The antibody Fv in this study covered a largely hydrophobic surface of its target, where helical side chains lay next to strands and adjoining loops. The target was an ADP-ribosyl cyclase/cyclic ADP-ribose hydrolase from Malvaceae, possibly a single domain of it. All structures and binding outcomes here were computer predictions, not measurements.

Target sequence: MTPDNSIRQPKHEVFLSFRCEDTRKSFTCYLYDALREKGIGTYADFKELQRGEEISEALSKAIKESMISAIIFSQNYATSSWCLEELSQIMELRHSRGQLVVPIFYHVNPSDVRKQAGSFEKAFLEHEKNGIEKVQRWRLALTEQAT

Starting Fv: VH: QVQLQQSGAELVKPGASVKLSCKASGYNTWAIPMYWVKQRPGQGLEWIGEILWVFPFTNFNEKFKSKATLTVDKSSSTAYMQLSSLTSEDSAVYYCTRNNHFDYWGQGTLVTVSA VL: DIQMTQSPASLSVSVGETVTITCRASENVSDELAWYQQKQGKSPQLLVYAADSRADGVPSRFSGSGSGTQYSLKINSLQSEDFGSYYCQHESEGPSTFGGGTKLEIK

A model of the two together, with the target as the first chain:
């Protein structure tokens, strides 16, 4: 895959990062529809398939081509390694390109996200059993968002 | 410290409109949605709708979709709810609360609809 | 929408007694359930969230329990300041509906 540095404008204004299990049928779906109804190009991956592996090339390109990444933190956000990898990619682009990142805390305490407490603590205990290297990067990304 | 300060009581006539306010302070208001709740005298709590401070975006209880309009002013950290075509059924206390397990509530605004 | 059925509607008890209030959801709410106390003329105050997590500053005599569709709030050794109304609420998918409330009165 070759990066395309010739793109003159973003294909999407907003990239939505969310946990399908928590918000697909209500909040995120309504937000997606409302943004597109206003003519705001919006990318959201509503597919159920999640893997604990690398983000697809198409997804990484969608994040790079968006002006804003809106992250919808919810009760089960951190149970998905896919969501956590997405978050890490968004944060890398924020640091390298200054992309605007908008956190939204939906039925969660921002301090639980920052400290990985509550439901986030439980999720990370499971991830630590399955993979050590990625966990530190994911924790750092969450901590930055709630600061 | 977190505060949600609501506007004062309203006495209005049937058929009129009223606009209520809720000023938020002490936290990152943009990141946490605001909810509005209705409570008629001697009755329980009823969810009206929610609003994100960015975009912005609203989501309503279907019962209130034609009754309430939600807006925000990010520069003043103030959320607004307008109630239209008022009837006696709209006489209630209206609360704002934030979507963090509703841990903080405004003090409530009493709306009385009287001929 | 998920319906919340709360019982009893009212309860007359004495200081020092133990009270249990129940809340039944029409669908599984996966422990995304909260309890609130409301004193006459005041705003609701959060007691418990996530079914069994006590909010900051809430006395240990308040405890939540339950799972799936059945949830309870237990108040051990009632104090005079505990009288008022209690509400459950789900934070699951769809509109976050409230139970009908329980009025706790002095016997």
């Amino acid at each position: 895959m070759t990066p395309d540095n010739s793109i003159r404008q973003p294909k999407h204004e907003v990239f939505l990062s969310f946990r399908c299990e928590d918000t697909r049928k209500s909040f995120t779906c309504y937000l997606y529809d409302a943004l597109r109804e206003k003519g705001i190009g919006t990318y959201a991956d509503f597919k159920e398939l999640q893997r604990g592996e690398e983000i697809s090339e198409a997804l990484s390109k969608a994040i790079k081509e968006s002006m804003i990444s809106a992250i919808i933190f919810s009760q089960n956000y951190a149970t998905s390694s896919w969501c956590l990898e997405e978050l890490s990619q968004i944060m890398e682009l924020r640091h390298s390109r200054g992309q605007l990142v908008v956190p939204i805390f939906y039925h969660v305490n921002p301090s639980d996200v920052r400290k990985q407490a509550g439901s986030f603590e439980k999720a990370f205990l499971e991830h630590e059993k399955n993979g050590i290297e990625k966990v530190q990067r994911w924790r750092l990304a969450l901590t930055e968002q709630a600061t | 410290q977190v505060q949600l300060q609501q506007s004062g009581a309203e006495l209005v006539k049937p058929g009129a409109s009223v606009k209520l306010s809720c000023k938020a302070s002490g936290y990152n208001t943009w990141a946490i949605p605001m909810y509005w709740v209705k409570q008629r005298p001697g009755q329980g709590l009823e969810w009206i709708g929610e609003i994100l401070w960015v975009f912005p975006f609203t989501n309503f209880n279907e019962k209130f979709k034609s009754k309430a309009t939600l807006t925000v002013d990010k520069s003043s950290s103030t959320a607004y709810m307008q109630l239209s075509s008022l009837t006696s059924e709209d006489s209630a206390v209206y609360y704002c609360t934030r979507n963090n397990h509703f841990d903080y509530w405004g003090q409530g605004t009493l709306v009385t609809v009287s001929a | 929408d998920i319906q919340m059925t709360q019982s009893p509607a009212s309860l007359s008890v004495s200081v020092g007694e133990t009270v249990t209030i129940t809340c039944r959801a029409s669908e599984n709410v996966s422990d995304e359930l909260a309890w609130y106390q409301q004193k006459q003329g005041k705003s609701p105050q959060l007691l418990v969230y996530a079914a069994d997590s006590r909010a900051d500053g809430v006395p240990s005599r308040f405890s939540g329990s339950g799972s799936g569709t059945q949830y309870s709030l237990k108040i051990n050794s009632l104090q005079s300041e505990d009288f008022g109304s209690y509400y459950c609420q789900h934070e699951s998918e769809g509109p976050s509906t409230f139970g009908g409330g329980t009025k706790l009165e002095i016997k």

Residues are numbered sequentially along each chain, not by an antibody scheme. H: and L: mark the heavy and light chains, and unprefixed residues belong to the target.

At the outset, H:Leu52, H:Phe55 and H:Phe57 of CDR-H2 covered a patch that included Phe27, Leu31, Leu35 and Ile104. Nearby, H:Ala31, H:Glu50 and H:Asn99 made hydrogen bonds to Phe105, Tyr106 and His107, respectively. Each step was built on the current lead, the best design up to that point, and compared with it.

## Step 1: H:A31Q

H:A31Q probably improved binding, according to the prediction. In CDR-H1, alanine had rested against Phe105 and shared a backbone-to-backbone hydrogen bond with it. Glutamine kept both interactions and also reached Pro103, although H:Leu52 lost touch with Leu31. The longer side chain plausibly covered more of the strand without disturbing the backbone pairing. This variant became the current lead.

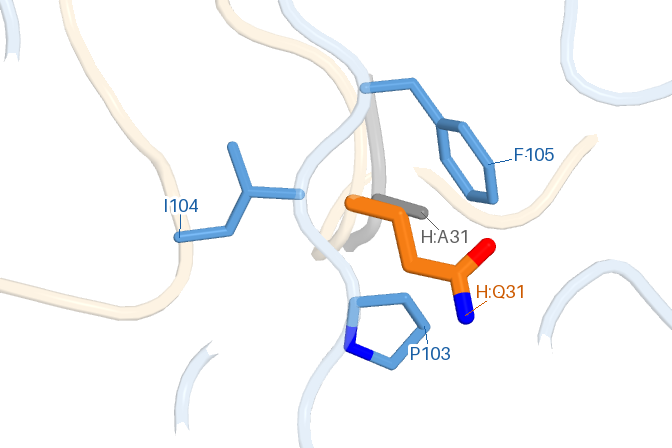
H:A31Q beside Pro103, Ile104 and Phe105, with the old side chain in gray, the new one in orange and target residues in blue. These views use one predicted model apiece and draw its polar contacts as dashes; the description keeps to bonds found in a majority of the models.

## Step 2: L:D52Y + L:S53K

The predicted grip of the L:D52Y + L:S53K variant was about the same as before. Neither CDR-L2 position had made a lasting contact, and the tyrosine made none either. The lysine formed a salt bridge with Asp112, while L:Glu91 lost contact with His107. Salt bridges at an exposed rim compete with water, which may explain the lack of gain. The pair was not kept.

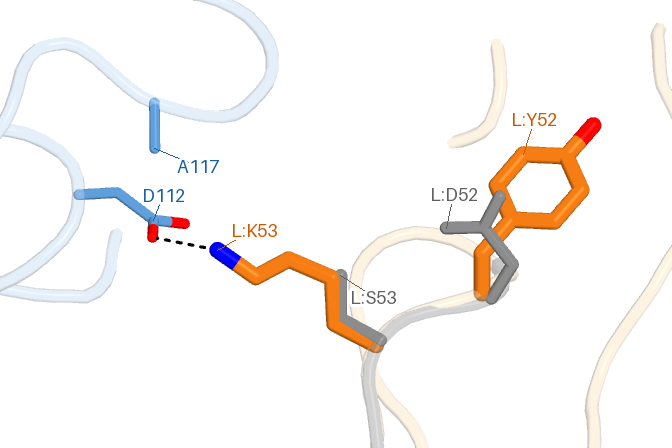
L:D52Y + L:S53K near Asp112 and Ala117, with the old binder laid onto the new pose.

## Step 3: L:A50P

Upon L:A50P, the complex was predicted to form less readily. This CDR-L2 alanine had no stable contact with the target, and proline only grazed Gln75. The contacts did not explain the decline, though proline's restricted backbone might have strained the loop. Alanine stayed.

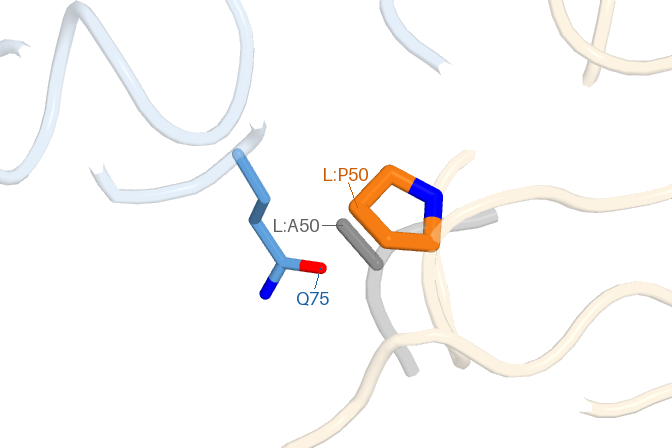
L:A50P near Gln75.

## Step 4: H:N99F

H:N99F seemed to diminish predicted affinity. The CDR-H3 asparagine had lain against Tyr106 and His107, hydrogen-bonding to both the backbone and the side chain of the histidine. Phenylalanine touched the same residues but could make neither bond. The lost bonds were not necessarily the cause, since a large, rigid ring may simply have fitted poorly here. The change was dropped.

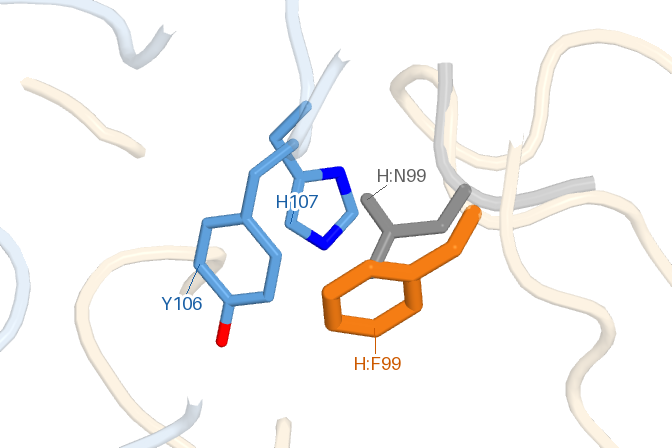
H:N99F beside Tyr106 and His107.

## Step 5: H:E50R + L:E93D

H:E50R + L:E93D probably impaired binding severely in the model. H:Glu50 in CDR-H2 had sat against Tyr106, and L:Glu93 in CDR-L3 against Ser26. The variant could not be placed reliably on the target, so its contacts were unknown. Reversing the charge and adding length beside Tyr106 was chemically more drastic than shortening an acid, but this step could not separate the two. Both glutamates remained.

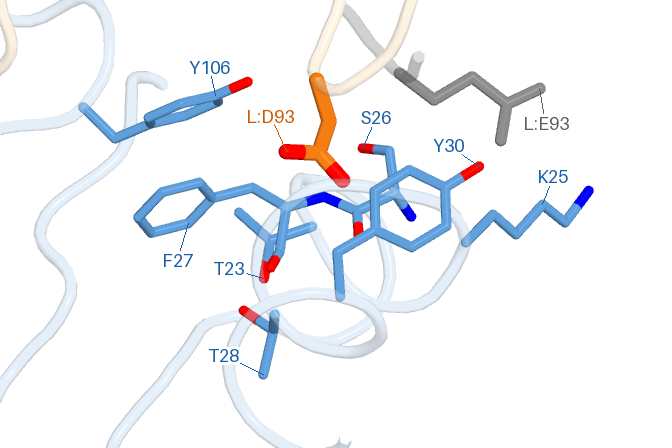
L:E93D near Lys25, Ser26, Tyr30 and Tyr106, with the variant laid onto the earlier design's pose.

## Step 6: L:S96N

The L:S96N variant's computed grip was no tighter or looser than before. Serine in CDR-L3 had only brushed His107, whereas asparagine hydrogen-bonded to it. H:Tyr35 also met His107, and H:Leu52 regained Leu31. The new bond may have done little more than replace one to water, and the current lead stood.

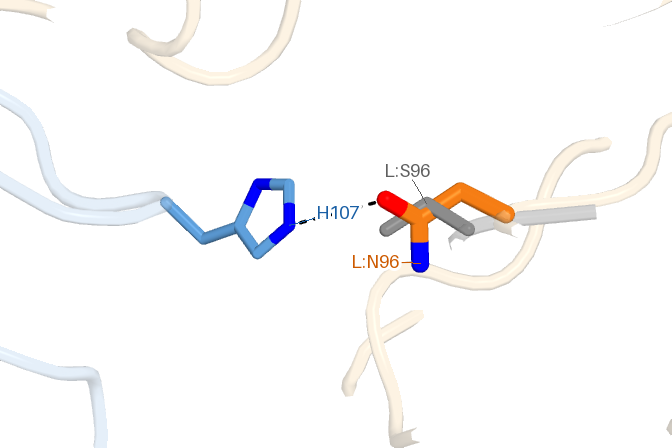
L:S96N beside His107.

## Step 7: H:N100D + L:G94S

With H:N100D + L:G94S, the modelled complex formed about as readily. In CDR-H3, aspartate skimmed Val108, Asn109 and Pro110 just as asparagine had. In CDR-L3, glycine had hardly reached Tyr106, but serine hydrogen-bonded to it, touched Tyr30 and paired backbones with Lys25. Elsewhere, L:Ser30 gained a backbone hydrogen bond to Asn76, and H:Leu52 met Leu31. The richer contacts did not account for the flat result, and neither change was adopted.

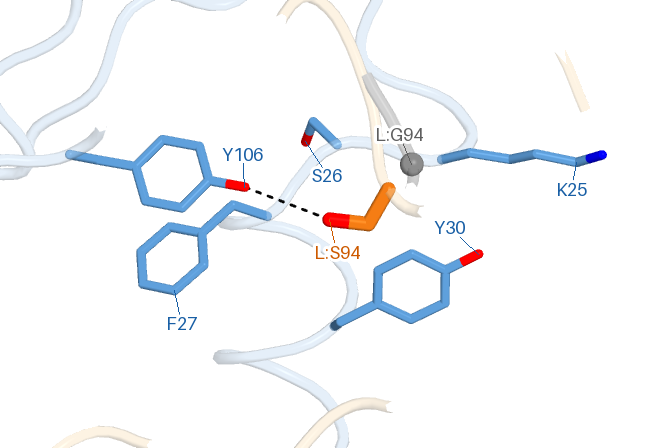
L:G94S among Lys25, Ser26, Phe27, Tyr30 and Tyr106.

## Step 8: H:N59S

H:N59S appeared to leave predicted affinity intact. The smaller CDR-H2 side chain gave up most of asparagine's contact with Tyr30, while H:Pro33 picked up Phe27. Either the Tyr30 contact mattered little or the new one offset its loss. Asparagine was retained.

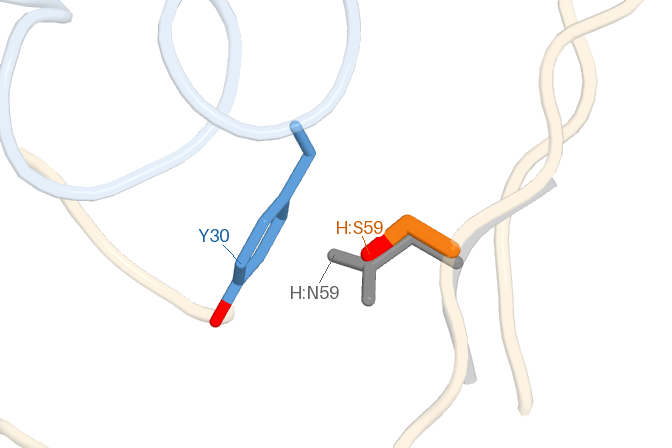
H:N59S near Tyr30.

## Step 9: H:N99L

H:N99L probably made little difference to modelled binding. Leucine gave up asparagine's contacts with Tyr106 and His107, hydrogen bonds included, and leaned on Pro110 instead. Those bonds were evidently replaceable, perhaps by hydrophobic contact with the proline. This pointed to shape or bulk as phenylalanine's problem in step 4. The current lead was unchanged.

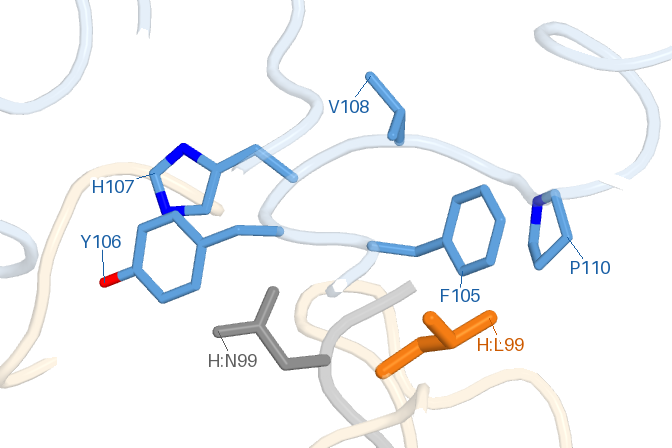
H:N99L near Tyr106, His107, Val108 and Pro110.

## Step 10: H:E50F

The H:E50F variant's predicted grip was far looser than before. With an aromatic ring replacing the glutamate beside Tyr106, no trustworthy pose emerged. Unlike step 5, this isolated the position. The site likely needed the carboxylate, which can accept a hydrogen bond from a tyrosine hydroxyl, or a side chain of glutamate's shape. The change was discarded.

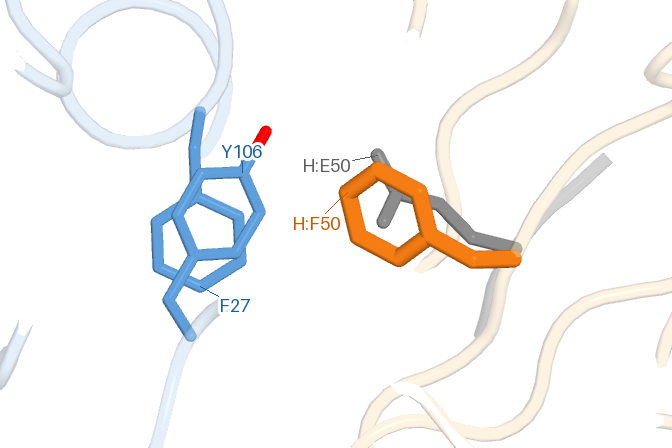
H:E50F near Phe27 and Tyr106.

## Step 11: H:N99Q + L:E32H

Upon H:N99Q + L:E32H, the complex formed more readily in the prediction. Glutamine still touched His107 and hydrogen-bonded to its side chain, though it lacked asparagine's bond to the backbone. In CDR-L1, histidine kept glutamate's contact with Gln75 and added a hydrogen bond. Both new side chains suited their polar partners, but neither was tried alone, so the credit belonged to the pair. Both entered the current lead.

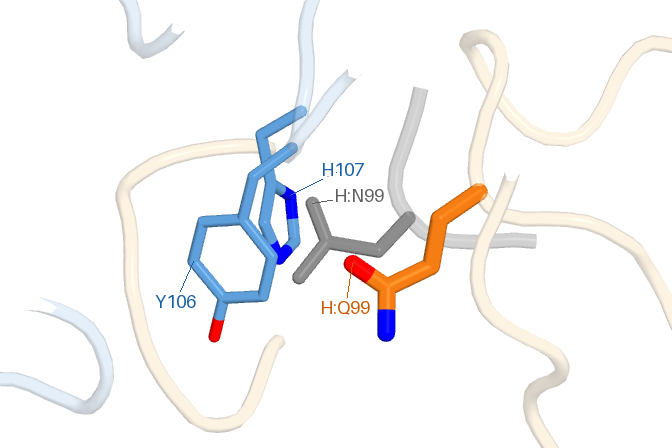
H:N99Q beside Tyr106 and His107.

## Step 12: H:F57V

H:F57V appeared to enhance computed affinity greatly. The CDR-H2 phenylalanine had contacted Phe27, Leu31 and Ala34. Valine lost Leu31, kept the other two and added Leu35 and Lys38. H:Leu52 also gained Ile104 and H:Asn59 gained Phe27, while L:Glu93 left Tyr106. A smaller hydrophobic side chain thus reached more of the helical surface, suggesting that the ring had kept the loop from seating closely. The variant became the current lead.

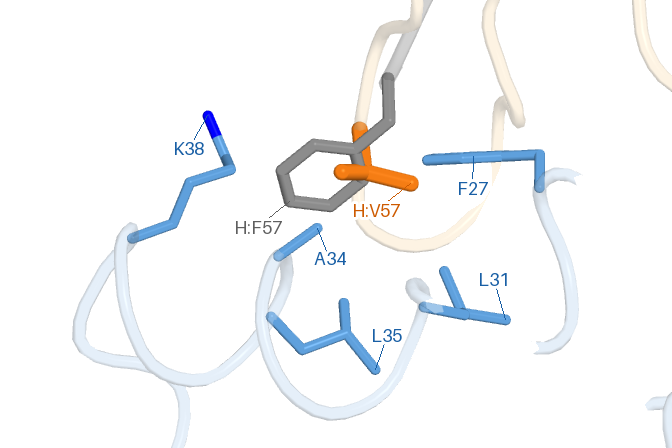
H:F57V against Phe27, Leu31, Ala34, Leu35 and Lys38.

## Step 13: H:N100R

H:N100R probably weakened binding, by the model's estimate. Asparagine had lightly touched Val108, Asn109 and Pro110, whereas arginine lay against His107. Meanwhile, H:Trp30 lost Val102 and H:Gln99 lost Tyr106. Since the compact aspartate had been tolerated in step 7, arginine's length or positive charge may have nudged the heavy chain out of place. It was not kept.

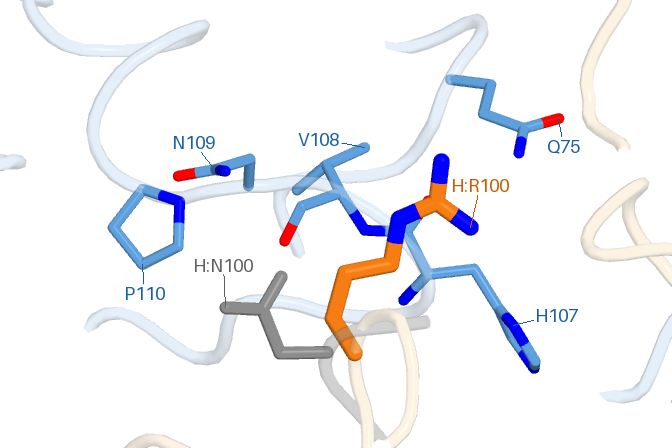
H:N100R near Gln75, His107, Val108, Asn109 and Pro110.

## Step 14: H:E50V + H:F55Y

The H:E50V + H:F55Y variant was predicted to hold the target far more loosely. H:Glu50 had rested against Tyr106 and hydrogen-bonded to it, while H:Phe55 had nestled among Val14, Leu35, Ala70 and Ile104. The variant's pose was too uncertain to read. Valine could not make that bond, and tyrosine might have pushed a hydroxyl into an oily pocket. Because replacing H:Glu50 alone had already been so costly, tyrosine's effect remained unknown. Neither change was carried forward.

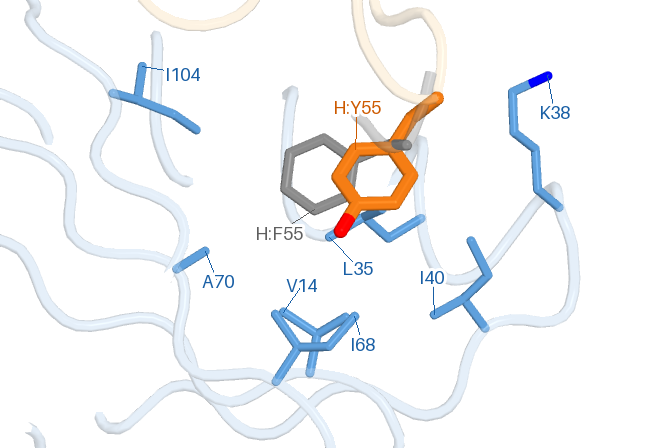
H:F55Y near Val14, Leu35, Ala70 and Ile104.

## What the predictions favored

The best design carried H:A31Q + H:F57V + H:N99Q + L:E32H. It was predicted to bind far better than the starting Fv, with a confidently modelled interface.

Final Fv: VH: QVQLQQSGAELVKPGASVKLSCKASGYNTWQIPMYWVKQRPGQGLEWIGEILWVFPVTNFNEKFKSKATLTVDKSSSTAYMQLSSLTSEDSAVYYCTRQNHFDYWGQGTLVTVSA VL: DIQMTQSPASLSVSVGETVTITCRASENVSDHLAWYQQKQGKSPQLLVYAADSRADGVPSRFSGSGSGTQYSLKINSLQSEDFGSYYCQHESEGPSTFGGGTKLEIK

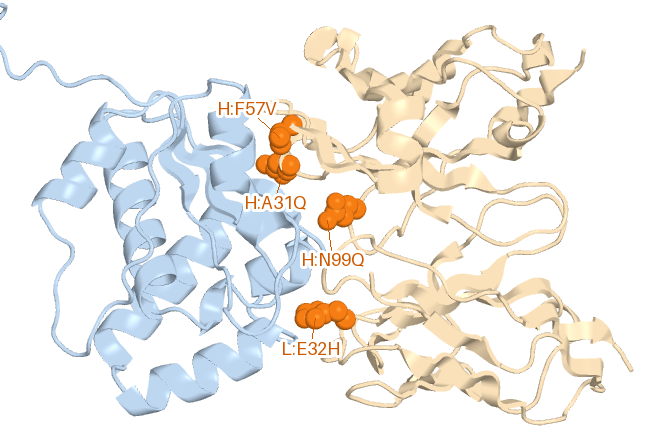
The final complex, with the target in pale blue, the binder in pale orange and side chains that differ from the start as orange spheres.

The predictions favored a close hydrophobic fit by CDR-H2. A compact valine at H:57 suited Phe27, Ala34, Leu35 and Lys38 better than an aromatic ring did. Beside it, H:Leu52 and H:Phe55 covered Ile104 and its neighbors, although neither was varied alone. Along the strand, glutamine at H:31 added contact with Pro103 while preserving the backbone bond to Phe105.

Among polar positions, the predictions favored keeping H:Glu50 against Tyr106, since every variant that replaced it lost a reliable pose. They also favored glutamine at H:99 and histidine at L:32 as a pair, hydrogen-bonding to His107 and Gln75. They argued against an aromatic ring at H:99, arginine at H:100 and proline at L:50. Variants that added polar contacts from L:53, L:94 or L:96 brought no clear predicted gain.